# Substitutions in a minibinder against an OsmC family protein

The target is an OsmC family protein from Catenovulum.

Target sequence: MSSQPIKISWQGNKQFLASSSTGHTILMDGPPHAGGLDAGTRPMEMVLMGLAGCASFDVVTILEKKKAQLTSLELEVHAIRRVQIPAVFEKIELTYKVEATGVSQIAVEKAVMLSLDKYCSVAAMLRAGGVDISAQVELV

Starting minibinder: SRRRRRRLIREFRRALAELERQLEQATDVESLRAIEAAIRENQVAFLEVSFDDEDESDEEDRLFIRMRRLMRRARRALAEAAQ

Predicted starting complex, target first:
Amino acid sequence: MSSQPIKISWQGNKQFLASSSTGHTILMDGPPHAGGLDAGTRPMEMVLMGLAGCASFDVVTILEKKKAQLTSLELEVHAIRRVQIPAVFEKIELTYKVEATGVSQIAVEKAVMLSLDKYCSVAAMLRAGGVDISAQVELV
Amino acid sequence: SRRRRRRLIREFRRALAELERQLEQATDVESLRAIEAAIRENQVAFLEVSFDDEDESDEEDRLFIRMRRLMRRARRALAEAAQ
């Protein structure tokens, strides 16, 4: 009863307004060379943003269970798409930038591995499609 | 228990050594994908035993590092075979 369908509404040119099942919105747009105004995110970037969000949720939970004092967590995502159309992702590299005390570098690496390789549904879906996903951790 | 934990860690070490041997021999994409997936499954299962509420040992940390290194080698081999 709580979920609505996700809606995509054309706004003109190459702009689309996306509404989540809970009523939150994100604007999508294309690059100028494809007729867009660069006024919103790209659709393929939204896939990467979903991966990054999914792959971060359990890292926070796991580190809290290990009694780490987490100050910040940032995730940078770099991706390579194949040349052939449709240009699916071939490789995705995640860099977790973590500020925390009470936890070792290797413990954060273990938390990231569990989050990405056991819990993250987006990563599992992408890997099943042949996407190479890797991660590294920078603990400060 | 600690006795059960030690037994499982030895089993994970043996499984890892077998995966290392398989990777040395595999050259085709399908075999390399299967090996990569098996390494991932072994590493996840290992961490469910090793990375719990208890303090980690140096031996278990070294095994984790060895598994991670093997995963990187498998992914590199797969990328090269797929080109």
């Amino acid at each position: 009863m709580s979920s609505q369908p996700i809606k995509i509404s054309w706004q003109g040119n190459k702009q689309f307004l996306a509404s989540s099942s809970t009523g939150h919105t994100i604007l999508m747009d294309g690059p100028p060379h494809a007729g867009g105004l660069d006024a919103g995110t790209r659709p393929m970037e939204m896939v990467l943003m979903g991966l990054a969000g999914c792959a971060s949720f359990d890292v926070v939970t796991i580190l809290e269970k290990k009694k780490a004092q987490l100050t910040s967590l940032e995730l940078e995502v770099h991706a390579i798409r194949r040349v052939q159309i449709p240009a699916v992702f071939e490789k995705i590299e995640l860099t977790y930038k973590v500020e925390a005390t009470g936890v070792s570098q290797i413990a954060v690496e273990k938390a990231v591995m569990l989050s990405l390789d056991k819990y993250c549904s987006v990563a599992a879906m992408l890997r099943a499609g042949g996407v190479d996903i890797s991660a590294q951790v920078e603990l400060v | 228990s600690r006795r059960r934990r030690r037994r499982l860690i030895r089993e994970f070490r043996r499984a890892l050594a077998e995966l290392e041997r398989q990777l040395e021999q595999a050259t085709d994409v399908e075999s390399l994908r299967a090996i990569e997936a098996a390494i991932r499954e072994n590493q996840v299962a290992f961490l469910e035993v090793s990375f719990d509420d208890e303090d980690e040992s140096d031996e278990e940390d070294r095994l984790f590092i060895r598994m991670r290194r093997l995963m990187r080698r498998a992914r590199r081999a797969l990328a090269e075979a797929a080109q």

Every structure and outcome here comes from computation, and no affinity has been measured.

## Round 1: Gln43→Gly and Ala82→Arg

In the starting binder, Gln43 of helix 2 rests against target Met113, while Ala82, at the end of helix 3, has no lasting contact. If the binder takes on Gln43→Gly and Ala82→Arg, its engagement with the target will likely be enhanced. Both substitutions are carried forward into the running best.

Gly43 only grazes target Met113, which binder Met67 now reaches, and Arg82 forms a salt bridge with target Asp132. Binder Arg33 and Arg68 gain hydrogen bonds to the target backbone, although binder Arg40, Glu56 and Arg68 lose salt bridges. Extra room around the methionine or the new charge pair could explain the gain, and neither is tested alone.

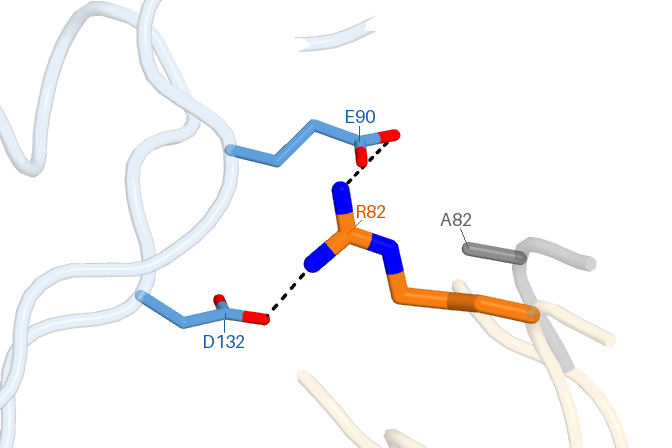
Ala82→Arg near target Glu90 and Asp132, with the old side chain gray, the new one orange and the target's residues blue. Here and below, any dashes link polar atoms that lie close in one sampled model; only those that persist from model to model count as bonds in the text.

## Round 2: Glu48→Lys and Arg82→Lys

Binder Glu48, in helix 2, lies against target Lys118 and pairs with its charge, while Arg82 pairs with target Asp132. Carrying Glu48→Lys and Arg82→Lys, the binder is predicted to attach with about equal firmness. The running best stays unchanged.

Lys82 keeps the salt bridge, and Lys48 still leans on target Lys118 despite their like charges. The original charge pair at position 48 therefore seems dispensable, perhaps because long, flexible side chains can touch along their stems while holding their tips apart.

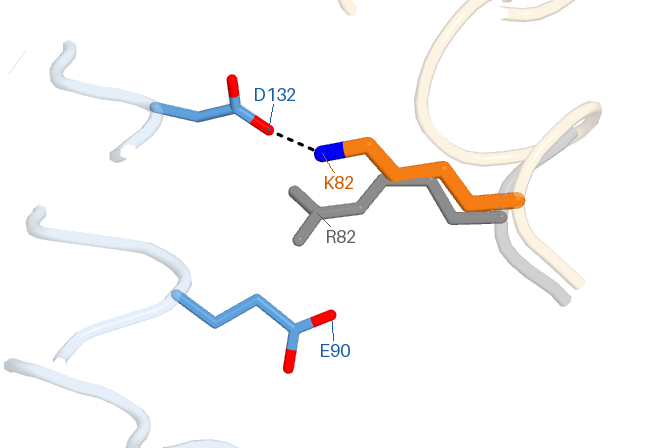
Arg82→Lys, with target Glu90 and Asp132.

## Round 3: Leu47→Pro and Glu56→Phe

Binder Leu47, in helix 2, nestles among Lys110, Met113 and Leu114 on a target helix. Glu56, in a binder loop, forms a salt bridge with target Lys66. Once Leu47→Pro and Glu56→Phe are made, the binder is expected to grip far more loosely than the running best does. Neither is kept.

The variant cannot be placed reliably on the target. Losing leucine's nonpolar fit is a plausible cause, compounded by proline's tendency to break helices, though Phe56 also removes a charge pair.

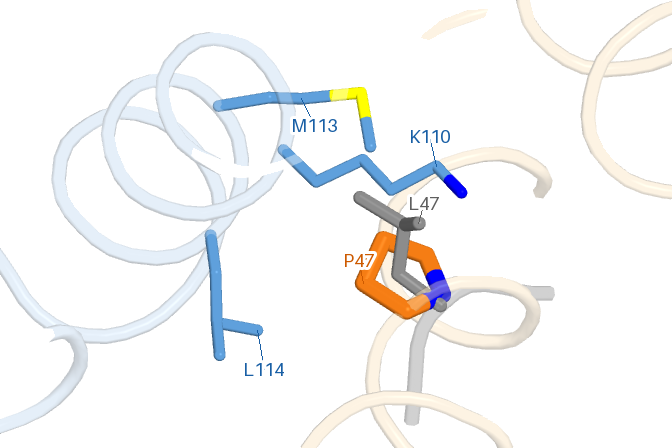
Leu47→Pro, with target Lys110, Met113 and Leu114.

## Round 4: Val44→Tyr and Glu48→Gln

One helical turn from Glu48 and its salt bridge to target Lys118, binder Val44 sits against target Asp117 and Lys118. With Val44→Tyr and Glu48→Gln, the modelled binder binds much less readily, and the pair is dropped.

Tyr44 keeps both neighbours and hydrogen-bonds to the backbone of target Asp117, while Gln48 bonds to target Tyr119. Farther off, binder Arg33, Arg68 and Arg82 lose contacts gained in round 1. Since position 48 tolerated lysine, suspicion falls on tyrosine, which may fit poorly in a space suited to valine.

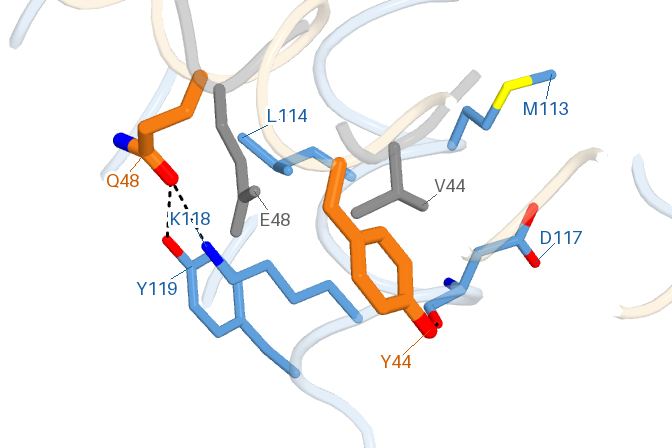
Val44→Tyr and Glu48→Gln, with target Met113, Leu114, Asp117, Lys118 and Tyr119.

## Round 5: Arg33→Tyr and Val44→Glu

Binder Arg33, early in helix 2, reaches the backbone of target Gly130 and the charge of Asp132. Val44 touches target Asp117 and Lys118. Following Arg33→Tyr and Val44→Glu, the target is predicted to be bound far worse than by the running best. Both are discarded.

Tyr33 finds no regular partner, and Glu44 retains only target Lys118. Binder Phe51 also slips off target Ala107 and Lys110. Replacing a compact nonpolar group with an acid near target Asp117 may unseat the helix, although the loss of Arg33 could contribute.

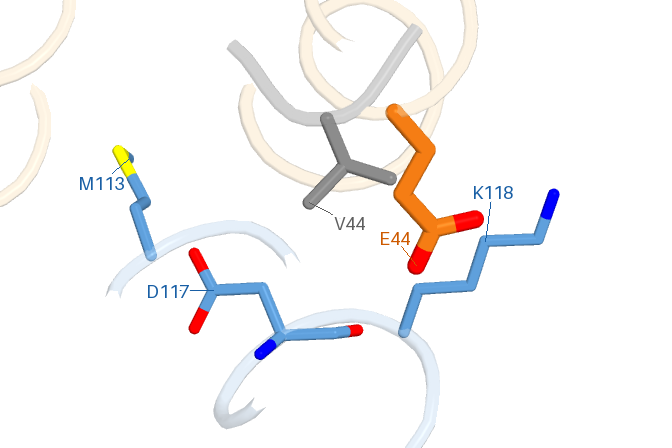
Val44→Glu, with target Met113, Asp117 and Lys118.

## Round 6: Arg40→Leu and Arg75→His

Binder Arg40, in helix 2, lies along target Asp117 and the like-charged Arg127. Arg75, in helix 3, meets a target strand, touching Ser134 and hydrogen-bonding to the backbone of Ile133. If the binder takes on Arg40→Leu and Arg75→His, its engagement will likely be impaired. The running best keeps both arginines.

Leu40 touches only target Asp117, and His75 shifts to target Asp132. Relieving the possible repulsion from target Arg127 brings no net benefit, perhaps because arginine's reach and positive charge suit these aspartate-bearing patches.

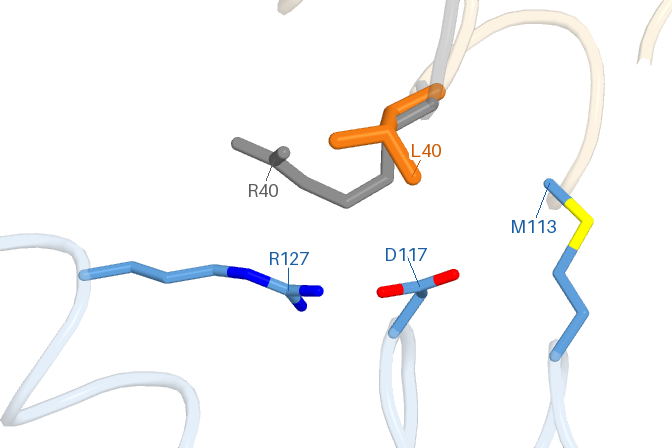
Arg40→Leu, with target Met113, Asp117 and Arg127.

## Round 7: Phe51→Val and Phe64→Tyr

Binder Phe51, late in helix 2, fills a patch formed by target Ile62, Lys66, Ala107, Lys110, Ala111 and Leu114. Phe64, in helix 3, covers target Ile106, Glu109 and Lys110. Carrying Phe51→Val and Phe64→Tyr, the binder should attach about as firmly, according to the prediction. Neither is adopted.

Val51 retains target Lys110, Ala111 and Leu114, and its backbone bonds to Lys66. Tyr64 keeps the ring's contacts, adds target Met113 and hydrogen-bonds to Glu109. Position 51 appears not to need an aromatic ring, although gains at 64 could mask a cost.

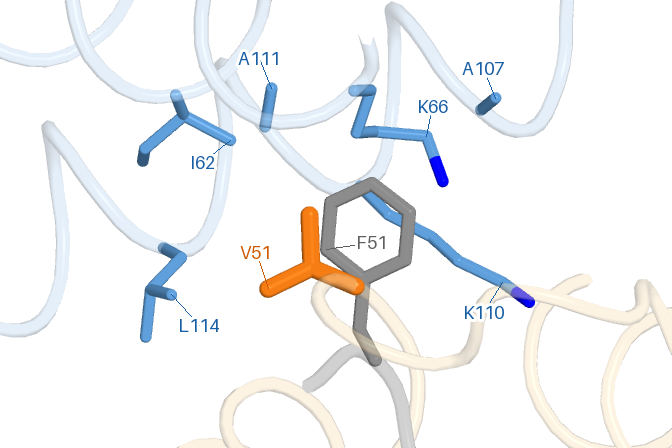
Phe51→Val, with target Ile62, Lys66, Ala107, Lys110, Ala111 and Leu114.

## Round 8: Asp53→His and Leu78→Phe

Binder Asp53, in the loop after helix 2, hydrogen-bonds through its backbone to target Lys66. Leu78, in helix 3, just brushes target Asp132. Once Asp53→His and Leu78→Phe are made, the computed grip is about as tight as that of the running best, which stands.

His53 preserves the backbone bond, which needs no particular side chain, and Phe78 makes no lasting contact. Binder Arg33, Arg68 and Arg82 lose their round 1 gains without evident penalty, suggesting that those contacts are peripheral.

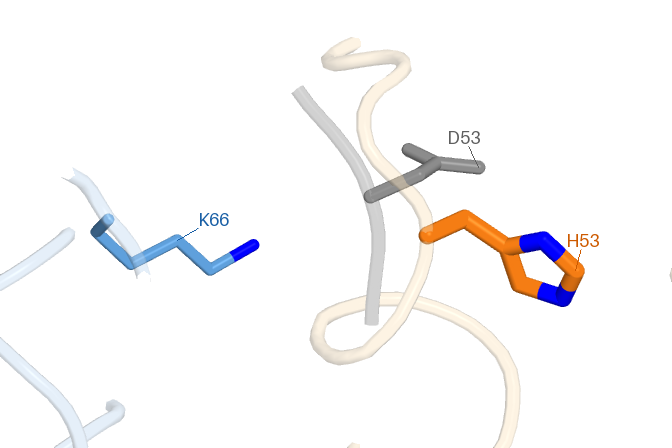
Asp53→His, with target Lys66.

## Round 9: Leu47→Glu and Phe64→Tyr

Binder Leu47 contacts target Lys110, Met113 and Leu114, and Phe64 contacts target Ile106, Glu109 and Lys110. With Leu47→Glu and Phe64→Tyr, the binder is predicted to bind far less readily. The pair is set aside.

No dependable arrangement of the complex emerges. Because Tyr64 was accommodated in round 7, Glu47 is the likelier cause. A carboxylate pressed against methionine and leucine would give up its surrounding water for little return.

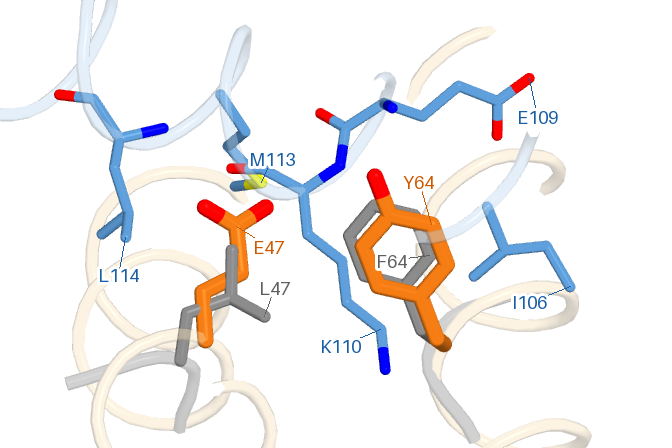
Phe64→Tyr and Leu47→Glu laid onto the earlier design's pose, with target Ile106, Glu109, Lys110, Met113 and Leu114.

## Round 10: Arg40→Ala and Phe51→Lys

Binder Arg40 spans target Asp117 and Arg127, while Phe51 occupies the patch between target Ile62 and Leu114. Following Arg40→Ala and Phe51→Lys, the target is expected to be bound much worse than by the running best. Neither is retained.

Ala40 scarcely reaches target Met113 and Asp117. Lys51 abandons most of the patch, keeping target Leu114 and bonding to Tyr119. A largely nonpolar site flanked by the target's own lysines probably disfavors another positive charge, and shortening residue 40 may add to the loss.

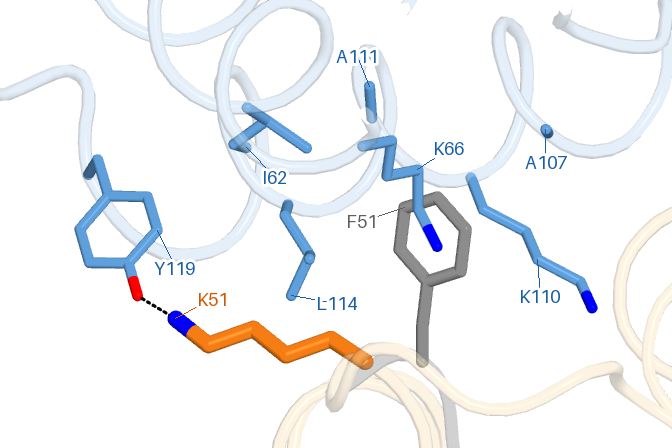
Phe51→Lys, with target Ile62, Lys66, Ala107, Lys110, Ala111, Leu114 and Tyr119.

## Round 11: Leu47→Trp, Phe51→Arg, Phe64→Asn and Ile65→Phe

Binder Leu47 and Phe51 share target Lys110 and Leu114, while Phe64 and Ile65 share target Ile106. If the binder takes on Leu47→Trp, Phe51→Arg, Phe64→Asn and Ile65→Phe, its engagement will likely be severely impaired. None is carried forward.

The position of the binder becomes uncertain. Added bulk at 47 and 65, charge at 51 and a small polar group at 64 could each disturb the nonpolar contact surface, and their effects cannot be separated.

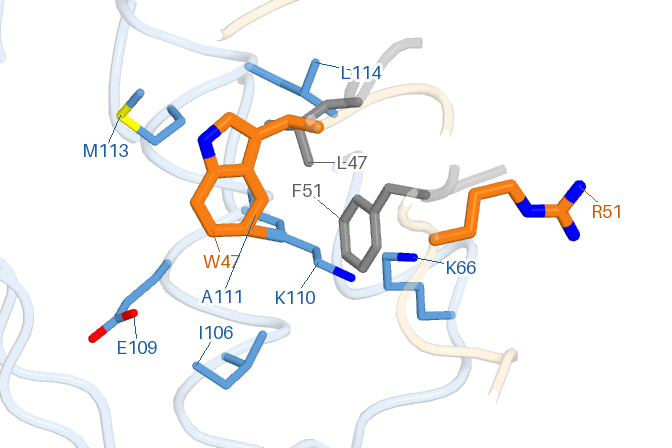
Leu47→Trp and Phe51→Arg, with target Lys66, Ile106, Glu109, Lys110, Ala111, Met113 and Leu114.

## Round 12: Arg33→Lys, Val44→Ala, Glu48→Asp and Arg82→Lys

Binder Arg33 and Arg82 both pair with target Asp132. Val44 touches target Asp117 and Lys118, and Glu48 pairs with that lysine. Carrying Arg33→Lys, Val44→Ala, Glu48→Asp and Arg82→Lys, the binder is predicted to attach far less firmly. The running best is unchanged.

Neither new lysine holds a partner. Asp48 keeps the salt bridge and bonds to target Tyr119, but Ala44 loses target Lys118, and binder Leu47 comes off target Leu114. Although every charge is conserved, the packing loosens, possibly because alanine underfills valine's place.

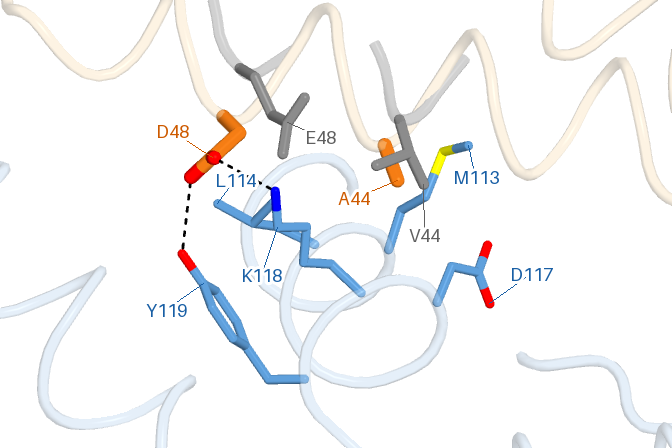
Val44→Ala and Glu48→Asp, with target Met113, Leu114, Asp117, Lys118 and Tyr119.

## Round 13: Gly43→Phe, Val44→Lys, Leu47→His and Arg82→Lys

Binder Gly43, Val44 and Leu47 face the target helix from Lys110 to Lys118, with the glycine only skimming Met113. Arg82 pairs with target Asp132. Once Gly43→Phe, Val44→Lys, Leu47→His and Arg82→Lys are made, the binder is expected to grip far more loosely than the running best does. All are discarded.

The modelling yields no trustworthy complex. Lys82 was tolerated in round 2, which points to helix 2, where a bulky ring, a charge and a polar ring arrive together on a closely fitted face.

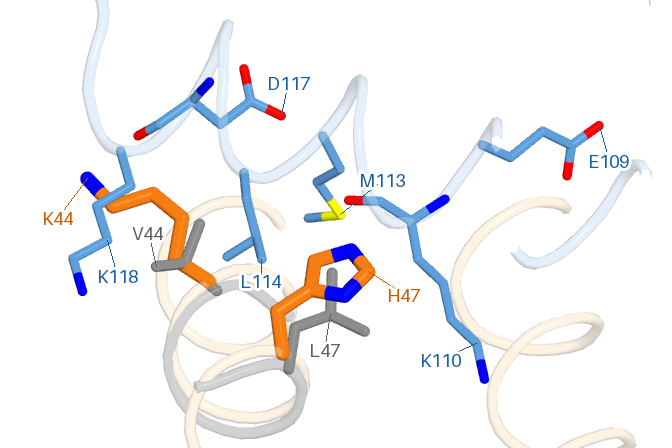
Leu47→His and Val44→Lys laid onto the earlier design's pose, with target Glu109, Lys110, Met113, Leu114, Asp117 and Lys118.

## Round 14: Arg40→Gln, Val44→Ile, Glu48→Arg and Arg82→Glu

Binder Arg40, Val44 and Glu48 line up along target Arg127, Asp117 and Lys118, and Arg82 pairs with target Asp132. With Arg40→Gln, Val44→Ile, Glu48→Arg and Arg82→Glu, the modelled binder binds much less readily. The set is dropped.

Gln40 bonds to the backbone of target Asp117, Ile44 touches only Lys118, Arg48 faces that lysine's like charge, and Glu82 has no partner. Binder Arg75 leaves the target strand for Asp117. Even isoleucine may misfit at 44, but the accompanying charge changes prevent a firm conclusion.

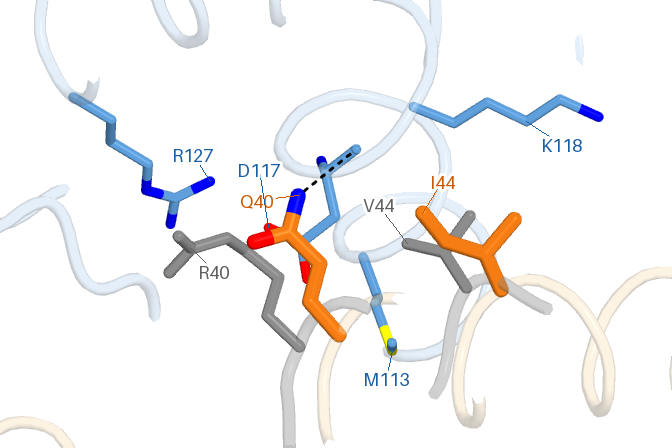
Val44→Ile and Arg40→Gln, with target Met113, Asp117, Lys118 and Arg127.

## Round 15: Asp53→Ala and Asp61→Asn

Binder Asp53 offers its backbone to target Lys66. Asp61, in helix 3, touches target Ile106 and forms a salt bridge with Lys110. Following Asp53→Ala and Asp61→Asn, the target is predicted to be bound about as well as by the running best, which remains in place.

Ala53 makes only faint contact with target Lys66. Asn61 stays against target Ile106 and hydrogen-bonds to Lys110, so a neutral polar group of similar shape seems able to replace the charge.

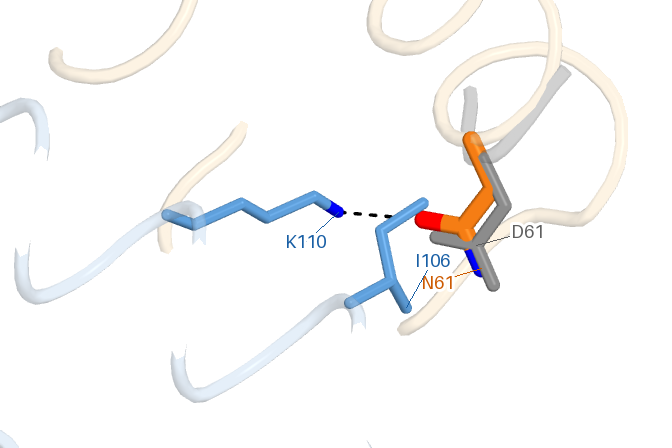
Asp61→Asn, with target Ile106 and Lys110.

## Round 16: Phe51→Met, Asp53→Glu, Glu54→Asp and Asp61→Ala

Binder Phe51 fills its patch beside target Lys66, which the loop residues Asp53 and, faintly, Glu54 also touch. Asp61 meets target Ile106 and Lys110. If the binder takes on Phe51→Met, Asp53→Glu, Glu54→Asp and Asp61→Ala, its engagement will likely be greatly impaired. None is kept.

The loop substitutions preserve their contacts. Met51 retains target Lys110 and Ala111 and bonds through its backbone to Lys66, but loses Ile62, Ala107 and Leu114. Ala61 loses both partners. Either loss may be responsible, since the tolerated Val51 kept target Leu114 and the tolerated Asn61 kept Lys110.

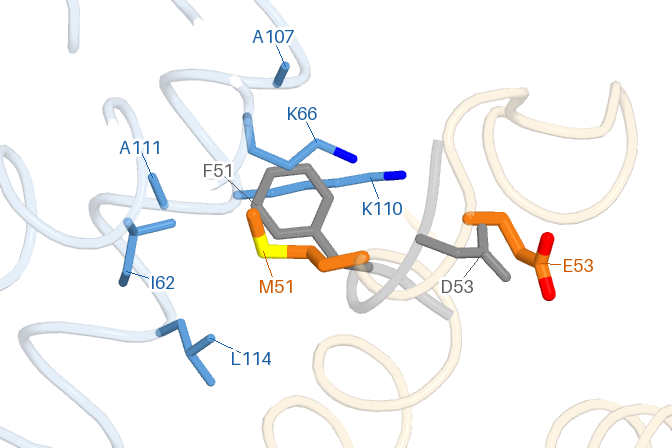
Phe51→Met and Asp53→Glu, with target Ile62, Lys66, Ala107, Lys110, Ala111 and Leu114.

## Round 17: Gln25→Ala, Leu32→Lys, Phe51→Leu and Asp52→Ala

Binder Gln25, in helix 1, and Leu32 and Asp52, in helix 2, have no lasting target contacts. Phe51 lies in the patch between target Ile62 and Leu114. Carrying Gln25→Ala, Leu32→Lys, Phe51→Leu and Asp52→Ala, the binder is predicted to attach more firmly. All four pass into the new running best.

Leu51 touches target Ile62, Lys66, Lys110 and Leu114, and its backbone bonds to Lys66. Binder Arg40 regains its salt bridge with target Asp117, Glu48 reaches target Leu114, and Ser50 bonds to target Lys110, while binder Arg33, Arg68 and Arg75 lose their bonds to the target backbone. Leucine may let helix 2 seat better. The other substitutions remain clear of the target but could act indirectly, for example through alanine's preference for helices.

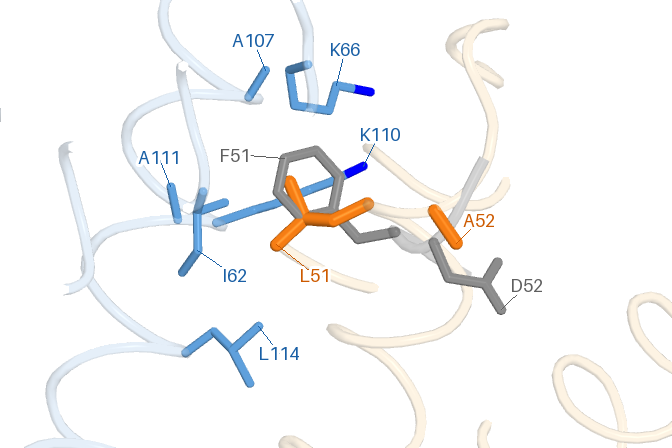
Phe51→Leu and Asp52→Ala, with target Ile62, Lys66, Ala107, Lys110, Ala111 and Leu114.

## Round 18: Arg40→Trp, Phe64→Met, Arg68→Lys and Arg75→Asn

Binder Arg40, Arg68 and Arg75 now form salt bridges with target Asp117, Glu109 and Asp132, respectively. Arg68 also touches target Met113, Arg75 bonds to Ser134, and Phe64 covers target Ile106, Glu109, Lys110 and Met113. Once Arg40→Trp, Phe64→Met, Arg68→Lys and Arg75→Asn are made, the binder is expected to grip far more loosely than the running best does. The set is not adopted.

Trp40 spreads over target Met113, Leu116, Asp117 and Arg127, and Met64 keeps the old ring's partners. Lys68 retains its salt bridge but leaves target Met113, while Asn75 holds only target Asp132. Broader packing apparently fails to offset the lost charge pairs at 40 and 75, though no substitution is isolated.

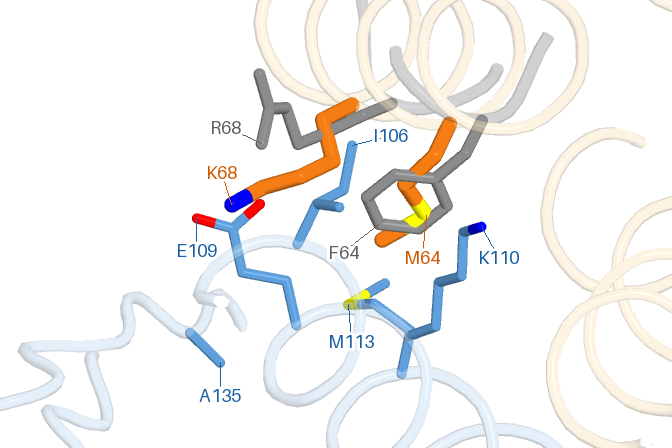
Phe64→Met and Arg68→Lys, with target Ile106, Glu109, Lys110, Met113 and Ala135.

## The final design

The overall best is the design from round 17, which carries Gln25→Ala, Leu32→Lys, Gln43→Gly, Phe51→Leu, Asp52→Ala and Ala82→Arg. It is predicted to bind better than the starting design, and its interface is modelled with confidence.

Final sequence: SRRRRRRLIREFRRALAELERQLEAATDVESKRAIEAAIRENGVAFLEVSLADEDESDEEDRLFIRMRRLMRRARRALAEARQ

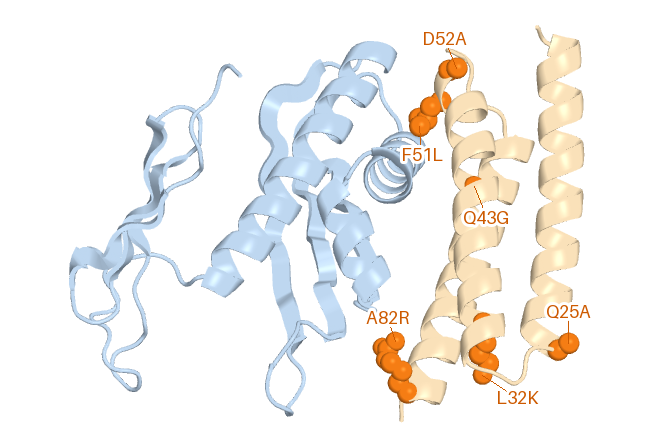
The whole final complex, with the target pale blue, the binder pale orange and the side chains that differ from the start as orange spheres.

## What this target wants from a binder

The predictions favor a close nonpolar fit along the target helix from Ile106 to Lys118. On binder helix 2, that means valine at 44, leucine at 47 and a nonpolar residue at 51 that reaches target Leu114, with leucine in the best design. On helix 3, an aromatic ring at 64, supported by Ile65 and Met67, covers the stretch from target Ile106 to Met113.

Around this core, the predictions favor arginines at binder positions 40, 68 and 75, facing target Asp117, Glu109 and Asp132, and aspartate or asparagine at 61 for target Lys110. The charge at binder position 48 and the side chains at 53 and 78 appear more forgiving.

The changes to avoid are replacing binder Val44 or Leu47, putting a positive charge at 51, and giving up the arginine at 40 or 75. Every variant that does so is predicted to bind worse, though always in company with other substitutions.